# Substitution analysis of a minibinder against the archaeal large ribosomal subunit protein uL6

The target was the archaeal large ribosomal subunit protein uL6.

Target sequence: MAKIDVIDKEVKIPEGVSLKLKDNVLTVKGPKGELKRRFYHSRITFSLEKGVLRVHCDNPNRTEMGLAGTWAAHVRNMCRGVTEGFHYQMKIIFSHFPIKTSGKGSELVVENFLGERHPRKAKILEGVTAKISGDVINLEGIDKEKVGQTAANIEKATVIKNYDTRVFRDGIYLVSRGD

Starting minibinder sequence: QNLEEMVKDFEDYEDMRFAFIRLFSYIQDQYEAGNISREEMLQLRRKYYRKFEREREVMDRQQ

This is the structural model for those sequences.
Amino acid sequence: MAKIDVIDKEVKIPEGVSLKLKDNVLTVKGPKGELKRRFYHSRITFSLEKGVLRVHCDNPNRTEMGLAGTWAAHVRNMCRGVTEGFHYQMKIIFSHFPIKTSGKGSELVVENFLGERHPRKAKILEGVTAKISGDVINLEGIDKEKVGQTAANIEKATVIKNYDTRVFRDGIYLVSRGD
Amino acid sequence: QNLEEMVKDFEDYEDMRFAFIRLFSYIQDQYEAGNISREEMLQLRRKYYRKFEREREVMDRQQ
Repeated sequence: MAKIDVIDKEVKIPEGVSLKLKDNVLTVKGPKGELKRRFYHSRITFSLEKGVLRVHCDNPNRTEMGLAGTWAAHVRNMCRGVTEGFHYQMKIIFSHFPIKTSGKGSELVVENFLGERHPRKAKILEGVTAKISGDVINLEGIDKEKVGQTAANIEKATVIKNYDTRVFRDGIYLVSRGD
Repeated sequence: QNLEEMVKDFEDYEDMRFAFIRLFSYIQDQYEAGNISREEMLQLRRKYYRKFEREREVMDRQQ
């Protein structure tokens, strides 16, 4: 494997977005809001110049090369979140027991799942909005990780246990990340 | 198979629920095997879902 002397990944800052780096905490502010994330590694640095954020590492090993890419992706997602937002779509699937869903405070409530007496519940993380329209649930928010975790919470709440899943595929499933 | 025999004499809610789950699986299997038509399958599904709702209502009152 060829040895790489330096990694210097460039993240272009979109129009209308401002970045501030203080005490290893990156603050990203845009039209839809503000996100903060701590980035720390002894050998990986951020530098912030006009219009560009750079992720730099001298003589990176394989792990450091991966982290630099991950950090750049996180910054890009934060910039996209505060400008466009993230929009995930989930589909409600049932065979025989019509599922009823509703939002109740910080929870998504799923009733009549496989005929169960008690509803299943999934936490909707702060900053995430769940909009239910027929058999579709739209999740929206500026924090990609919170939108994704909320989708995962909903999928996990409707996991089928103690059943032959070849016969029953009831659940609420992520079908689009807006891409 | 007598479908009514599959969904009677329940010990509790979970027993009743599992009985209906097994019944719906059986109906689906009969359709996939070609033993009943799509229309027959849909009619049976509607009939027994209404029965499930009635049984659920009865058990909810007993709680």

All structures and outcomes described here were computed; none has been tested by experiment.

## 1. Y13R + F20L + R56Q

Following Y13R + F20L + R56Q, binding to the target was predicted to be greatly reduced, and the starting design remained the running best. There, binder Y13 on helix 1 hydrogen-bonded to the backbone of target G115 and packed against target R117, while binder R56 on helix 2 hydrogen-bonded to target N112. Binder F20 had no steady target contact. The mutant gave no reliable pose, so its new contacts cannot be read. One plausible factor is that R13 would have brought a second positive charge towards target R117.

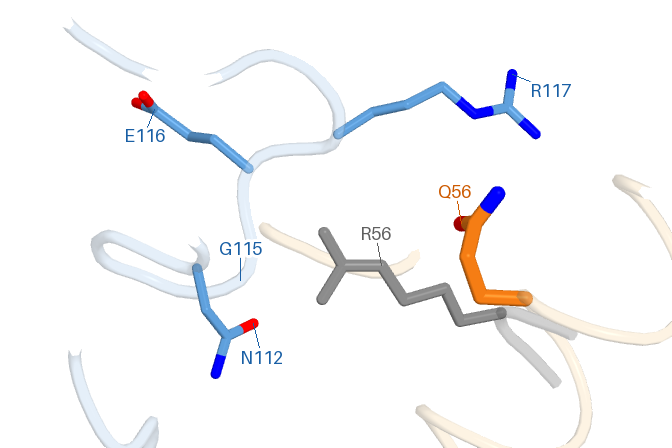
Close-up of R56Q, with the old side chain in gray, the new one in orange and target residues N112, G115, E116 and R117 in blue; the mutant is laid onto the earlier pose. Dashes in these pictures mark polar contacts in a single prediction; only those that persist from model to model count as bonds in the text.

## 2. M41Y + M59F

The interface of the M41Y + M59F mutant was predicted to be likely better than that of the running best, which it replaced. Both positions lie on helix 2. Binder M41 had made no steady target contact, whereas Y41 hydrogen-bonded to target H96. Binder residue 59 kept its backbone hydrogen bond to target R117 through the change of side chain. Elsewhere, binder Q28 gained packing on target H96 and binder I21 lost its contact with target Y163. The polar group of Y41 may have helped, but the two substitutions were not separated.

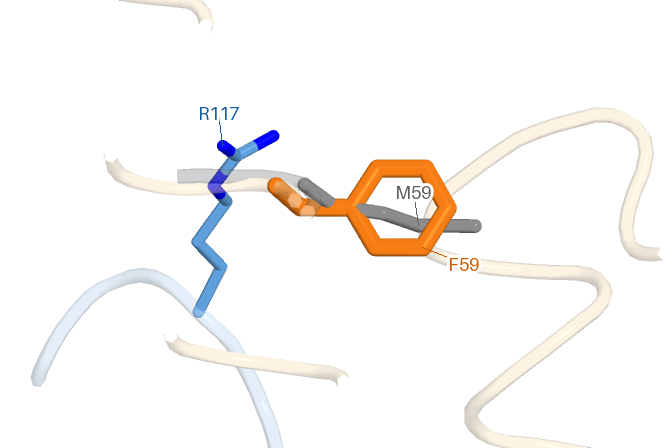
Close-up of M59F beside target residue R117.

## 3. I21V

I21V in the binder was expected to lower affinity for the target, and the mutant was not carried forward. Binder I21, on helix 1, packed against target F97 and F168. V21 retained both contacts and added one with target Y163, so the contact pattern does not account for the result. Valine is smaller than isoleucine and may simply have filled this hydrophobic site less completely.

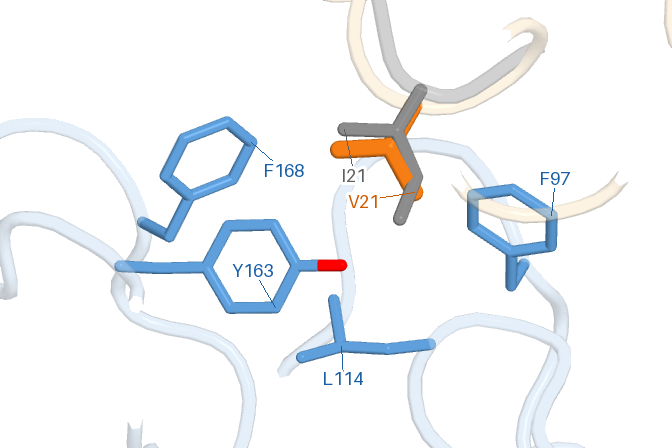
Close-up of I21V with target residues F97, L114, Y163 and F168.

## 4. R17L + Y49N + F52L

Following R17L + Y49N + F52L, binding to the target was predicted to be greatly reduced, and the running best stood. Binder R17 on helix 1 had hydrogen-bonded to the backbone of target L114 and to target Y163, and had packed on target G115 and E116. On helix 2, binder Y49 packed on target F97 and P98 and hydrogen-bonded to target N112, while binder F52 packed on target F97 and G115. The mutant's pose was too uncertain to show what replaced these contacts. Loss of the arginine's positive charge near target E116 may have contributed, although the three effects cannot be separated.

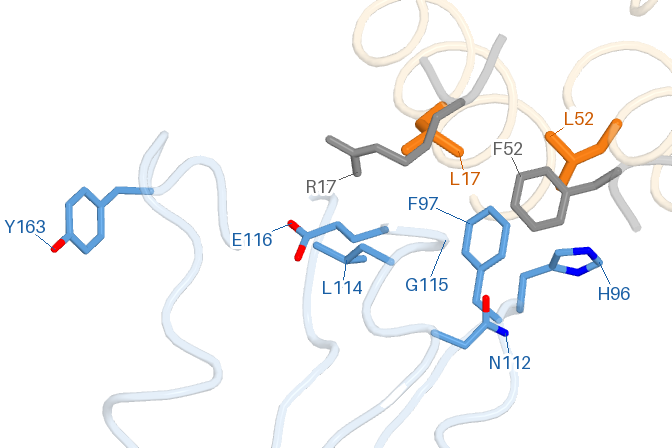
Close-up of R17L and F52L with target residues H96, F97, N112, L114, G115, E116 and Y163.

## 5. F24N

The interface of the F24N mutant was predicted to be likely worse than that of the running best, which was kept. Binder F24, on helix 1, packed on target H96 and F97. N24 stayed against target H96 and hydrogen-bonded to it, but no longer packed on target F97. Binder Q28 and Y41 also lost their contacts with target H96, while binder R56 gained a hydrogen bond to the backbone of target E116. A small polar side chain was probably a poor substitute for an aromatic ring beside F97.

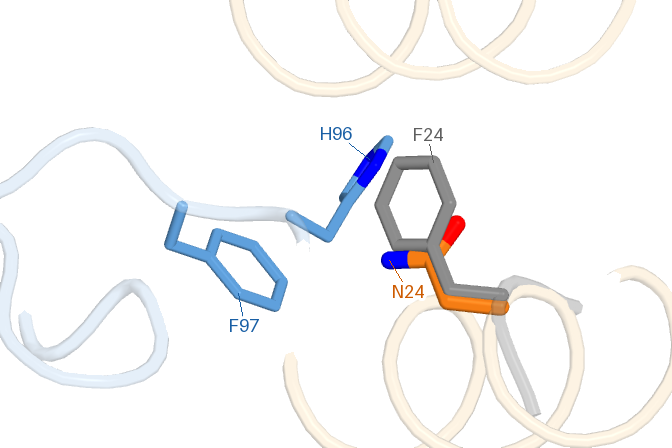
Close-up of F24N with target residues H96 and F97.

## 6. F18H

F18H in the binder was expected to raise affinity for the target, and the mutant became the running best. Binder F18, on helix 1, had packed on target Y163. H18 preserved that packing and added a hydrogen bond to the same tyrosine. Binder I21 also regained contact with target Y163, and binder R56 hydrogen-bonded to the backbone of target E116, while binder R17 gave up its hydrogen bond to Y163. Histidine probably suited this site because it is both aromatic and polar.

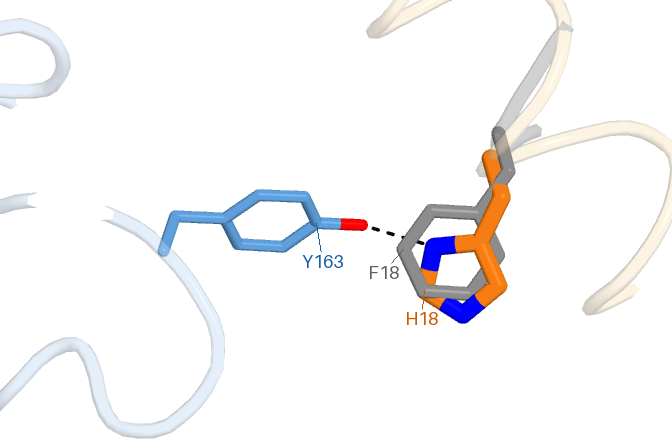
Close-up of F18H with target residue Y163.

## 7. E11K + D29E + L42E

Following E11K + D29E + L42E, binding to the target was predicted to be enhanced, and all three substitutions were carried forward. Position 11 lies in a loop, 29 on helix 1 and 42 on helix 2; none made a steady target contact before or after. Elsewhere, binder R45 gained hydrogen bonds to target H96 and to the backbone of target S95. Binder Y41 lost its hydrogen bond to H96, and binder R56 its bond to the backbone of target E116. Any benefit was presumably indirect, and the contacts do not show which substitution supplied it.

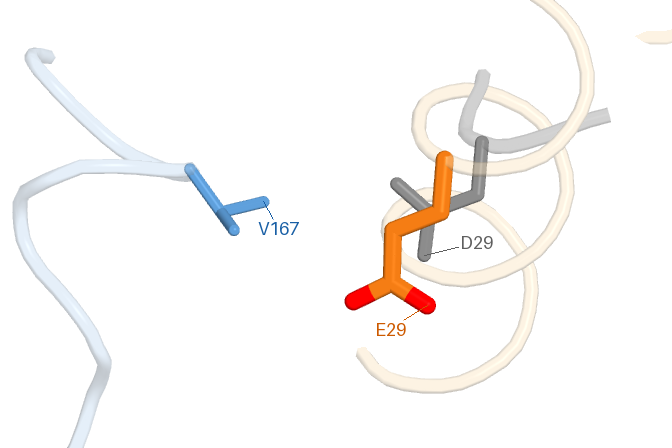
Close-up of D29E with target residue V167.

## 8. I21Y + F52Q

The interface of the I21Y + F52Q mutant was predicted to be likely far worse than that of the running best, which was retained. Binder I21 had packed on target F97, Y163 and F168. Y21 kept only F97 of these, and packed on and hydrogen-bonded to target H96. Q52 hydrogen-bonded to target N112 in place of the packing that binder F52 had made on target F97 and G115. Binder H18 lost its hydrogen bond to target Y163, and binder Q28 its bond to target H96. The new polar contacts probably did not repay the lost hydrophobic packing, whichever substitution mattered more.

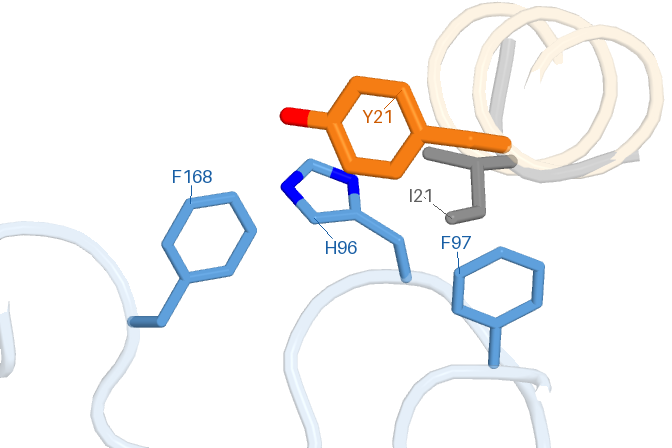
Close-up of I21Y with target residues H96, F97 and F168, the old binder being laid onto the new pose.

## 9. R17P + Q28D + R56M

R17P + Q28D + R56M in the binder was expected to lower affinity for the target greatly, and the mutant was set aside. In the running best, binder R17 hydrogen-bonded to the backbone of target L114 and packed on target G115 and E116. Binder Q28 hydrogen-bonded to target H96, and binder R56 to target N112. No trustworthy pose emerged for the mutant. Proline is generally a poor fit within a helix, which may have mattered at position 17, but the contributions remain unresolved.

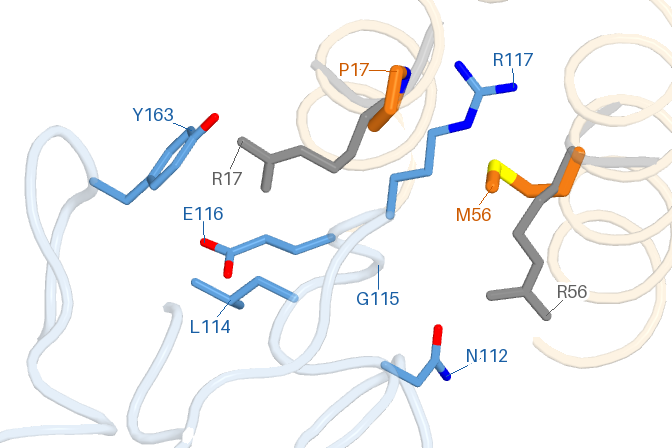
Close-up of R17P and R56M with target residues N112, L114, G115, E116, R117 and Y163, the mutant being laid onto the earlier pose.

## 10. F20S

Following F20S, binding to the target was predicted to be greatly reduced, and the running best was unchanged. Binder residue 20, on helix 1, made only marginal contact with target F97 both before and after. The one recorded loss was the backbone hydrogen bond from binder F59 to target R117. These contacts hardly explain so large an effect; replacing a large hydrophobic side chain with a small polar one may have disturbed the binder itself.

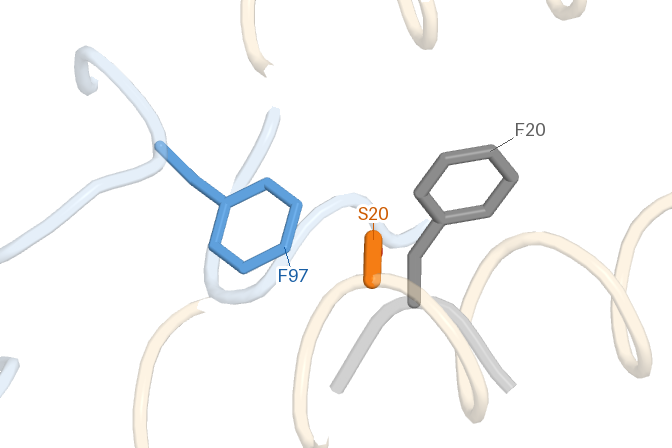
Close-up of F20S with target residue F97.

## 11. F24Q + S25W + Y49T

The interface of the F24Q + S25W + Y49T mutant was predicted to be likely far worse than that of the running best, which stayed in place. Q24 packed on target H96 but not on F97, which binder F24 had also covered. W25 gained packing on target V167 and F168, where binder S25 had made only slight contact. T49 kept packing on target P98 and hydrogen-bonded to the backbone of target H96, but lost binder Y49's contacts with target F97 and N112. The loss of two aromatic side chains from F97 probably outweighed the gain from tryptophan.

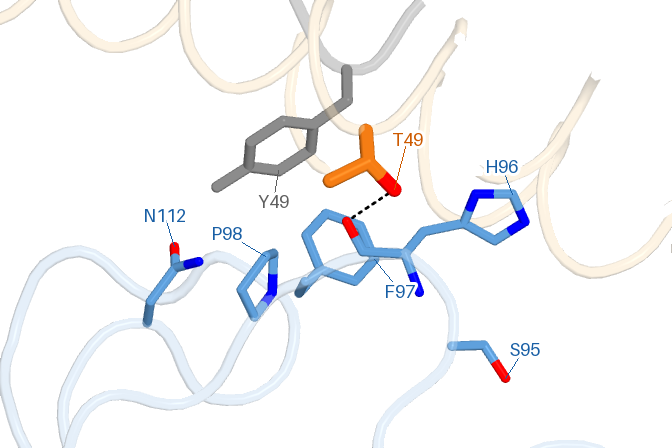
Close-up of Y49T with target residues S95, H96, F97, P98 and N112.

## 12. Y13D + Y49L + F59L

Y13D + Y49L + F59L in the binder was expected to lower affinity for the target, and the running best was kept. D13 formed a salt bridge with target R117 but lost the hydrogen bond from binder Y13 to the backbone of target G115. L49 packed on target P98 alone, without the earlier contacts to target F97 and N112, and L59 lost the backbone hydrogen bond to target R117. Binder R56 left target N112 for the backbone of G115 and lay close to R117, where two like charges may have been unfavorable. The separate contributions are unknown.

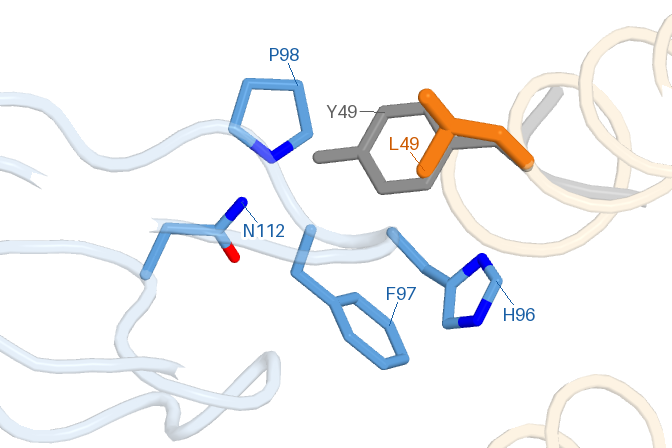
Close-up of Y49L with target residues H96, F97, P98 and N112.

## 13. F24E

Following F24E, binding to the target was predicted to be greatly reduced, and the mutant was not adopted. E24 still packed on target H96 but lost binder F24's contact with target F97. Binder Q28 and R45 lost their hydrogen bonds to target H96, and R45 its packing there, while binder Y49 gained packing on H96. A charged side chain was probably ill suited to the aromatic surface of F97.

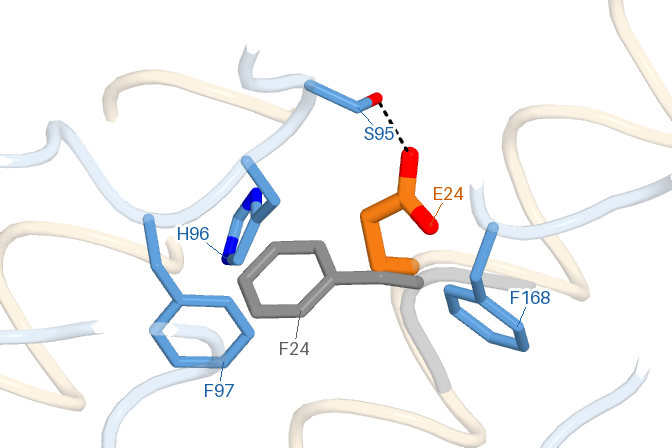
Close-up of F24E with target residues S95, H96, F97 and F168.

## 14. Y13Q

The interface of the Y13Q mutant was predicted to be likely worse than that of the running best, which was retained. Q13 made only slight contact with target R117 and lost the hydrogen bond to the backbone of target G115. The backbone hydrogen bond from binder F59 to R117 also disappeared. Glutamine, though polar, lacks the aromatic ring that tyrosine had placed against R117, which may explain the loss.

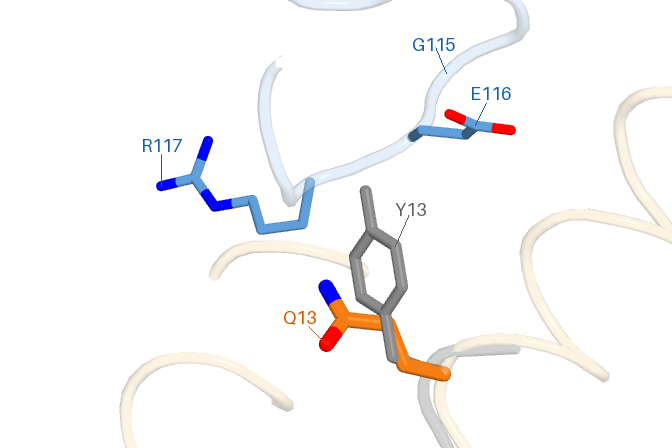
Close-up of Y13Q with target residues G115, E116 and R117.

## 15. Y13K + R56H

Y13K + R56H in the binder was expected to lower affinity for the target greatly, and the running best was again unchanged. It had paired binder Y13 with target G115 and R117, and binder R56 with target N112. The mutant's pose was too unreliable to show new contacts. Lysine would have placed a positive charge near target R117, a likely source of repulsion, but the effect of R56H was not isolated.

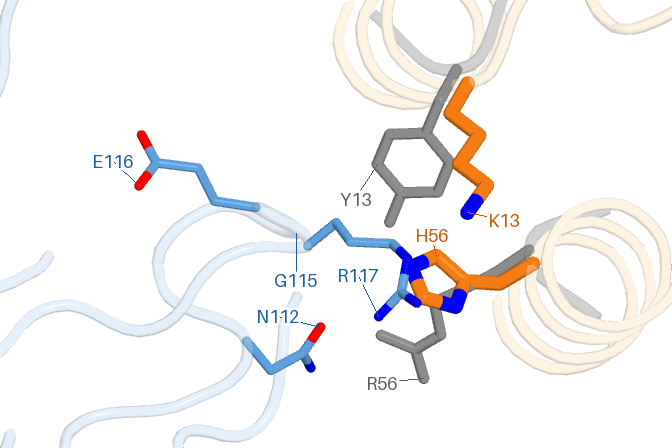
Close-up of Y13K and R56H with target residues N112, G115, E116 and R117.

## The final design

The best design overall was the E11K + D29E + L42E mutant, which also carried M41Y, M59F and F18H. Its binding was predicted to be far better than that of the starting design.

Final sequence: QNLEEMVKDFKDYEDMRHAFIRLFSYIQEQYEAGNISREEYEQLRRKYYRKFEREREVFDRQQ

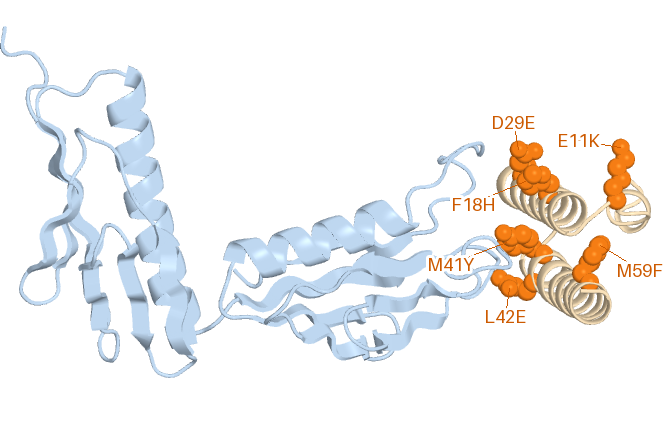
The whole final complex, with the target in pale blue, the binder in pale orange and the side chains that differ from the start shown as orange spheres.

## What this target wants from a binder

The predictions favor an aromatic and hydrophobic core around target F97, framed by selected polar contacts. The clearest case is binder position 24, where phenylalanine was favored: asparagine and glutamate each lowered predicted binding alone, and glutamine did so in combination. Position 21 favored isoleucine over the smaller valine, while tyrosine fared poorly alongside F52Q. Aromatic residues also appear preferable at positions 49 and 52, though their replacements were tested only in combinations.

Near target R117, tyrosine at position 13 was favored over glutamine. Arginine, lysine and aspartate also accompanied losses there, but always with other substitutions; added positive charge is best avoided. Histidine at position 18 suited target Y163 by combining packing with a hydrogen bond. Arginine at position 17 appears valuable beside target E116, and arginine at 56 beside target N112, although neither was tested alone. Binder R45 and D60 contacted target H96 and R117 respectively, but were never varied.

Finally, contacts alone were an incomplete guide. Position 20 favored phenylalanine over serine despite touching the target only marginally, and three substitutions without steady contacts together improved the prediction. The predictions therefore favor preserving the hydrophobic residues, and treating a new hydrogen bond or salt bridge as poor compensation for lost aromatic packing.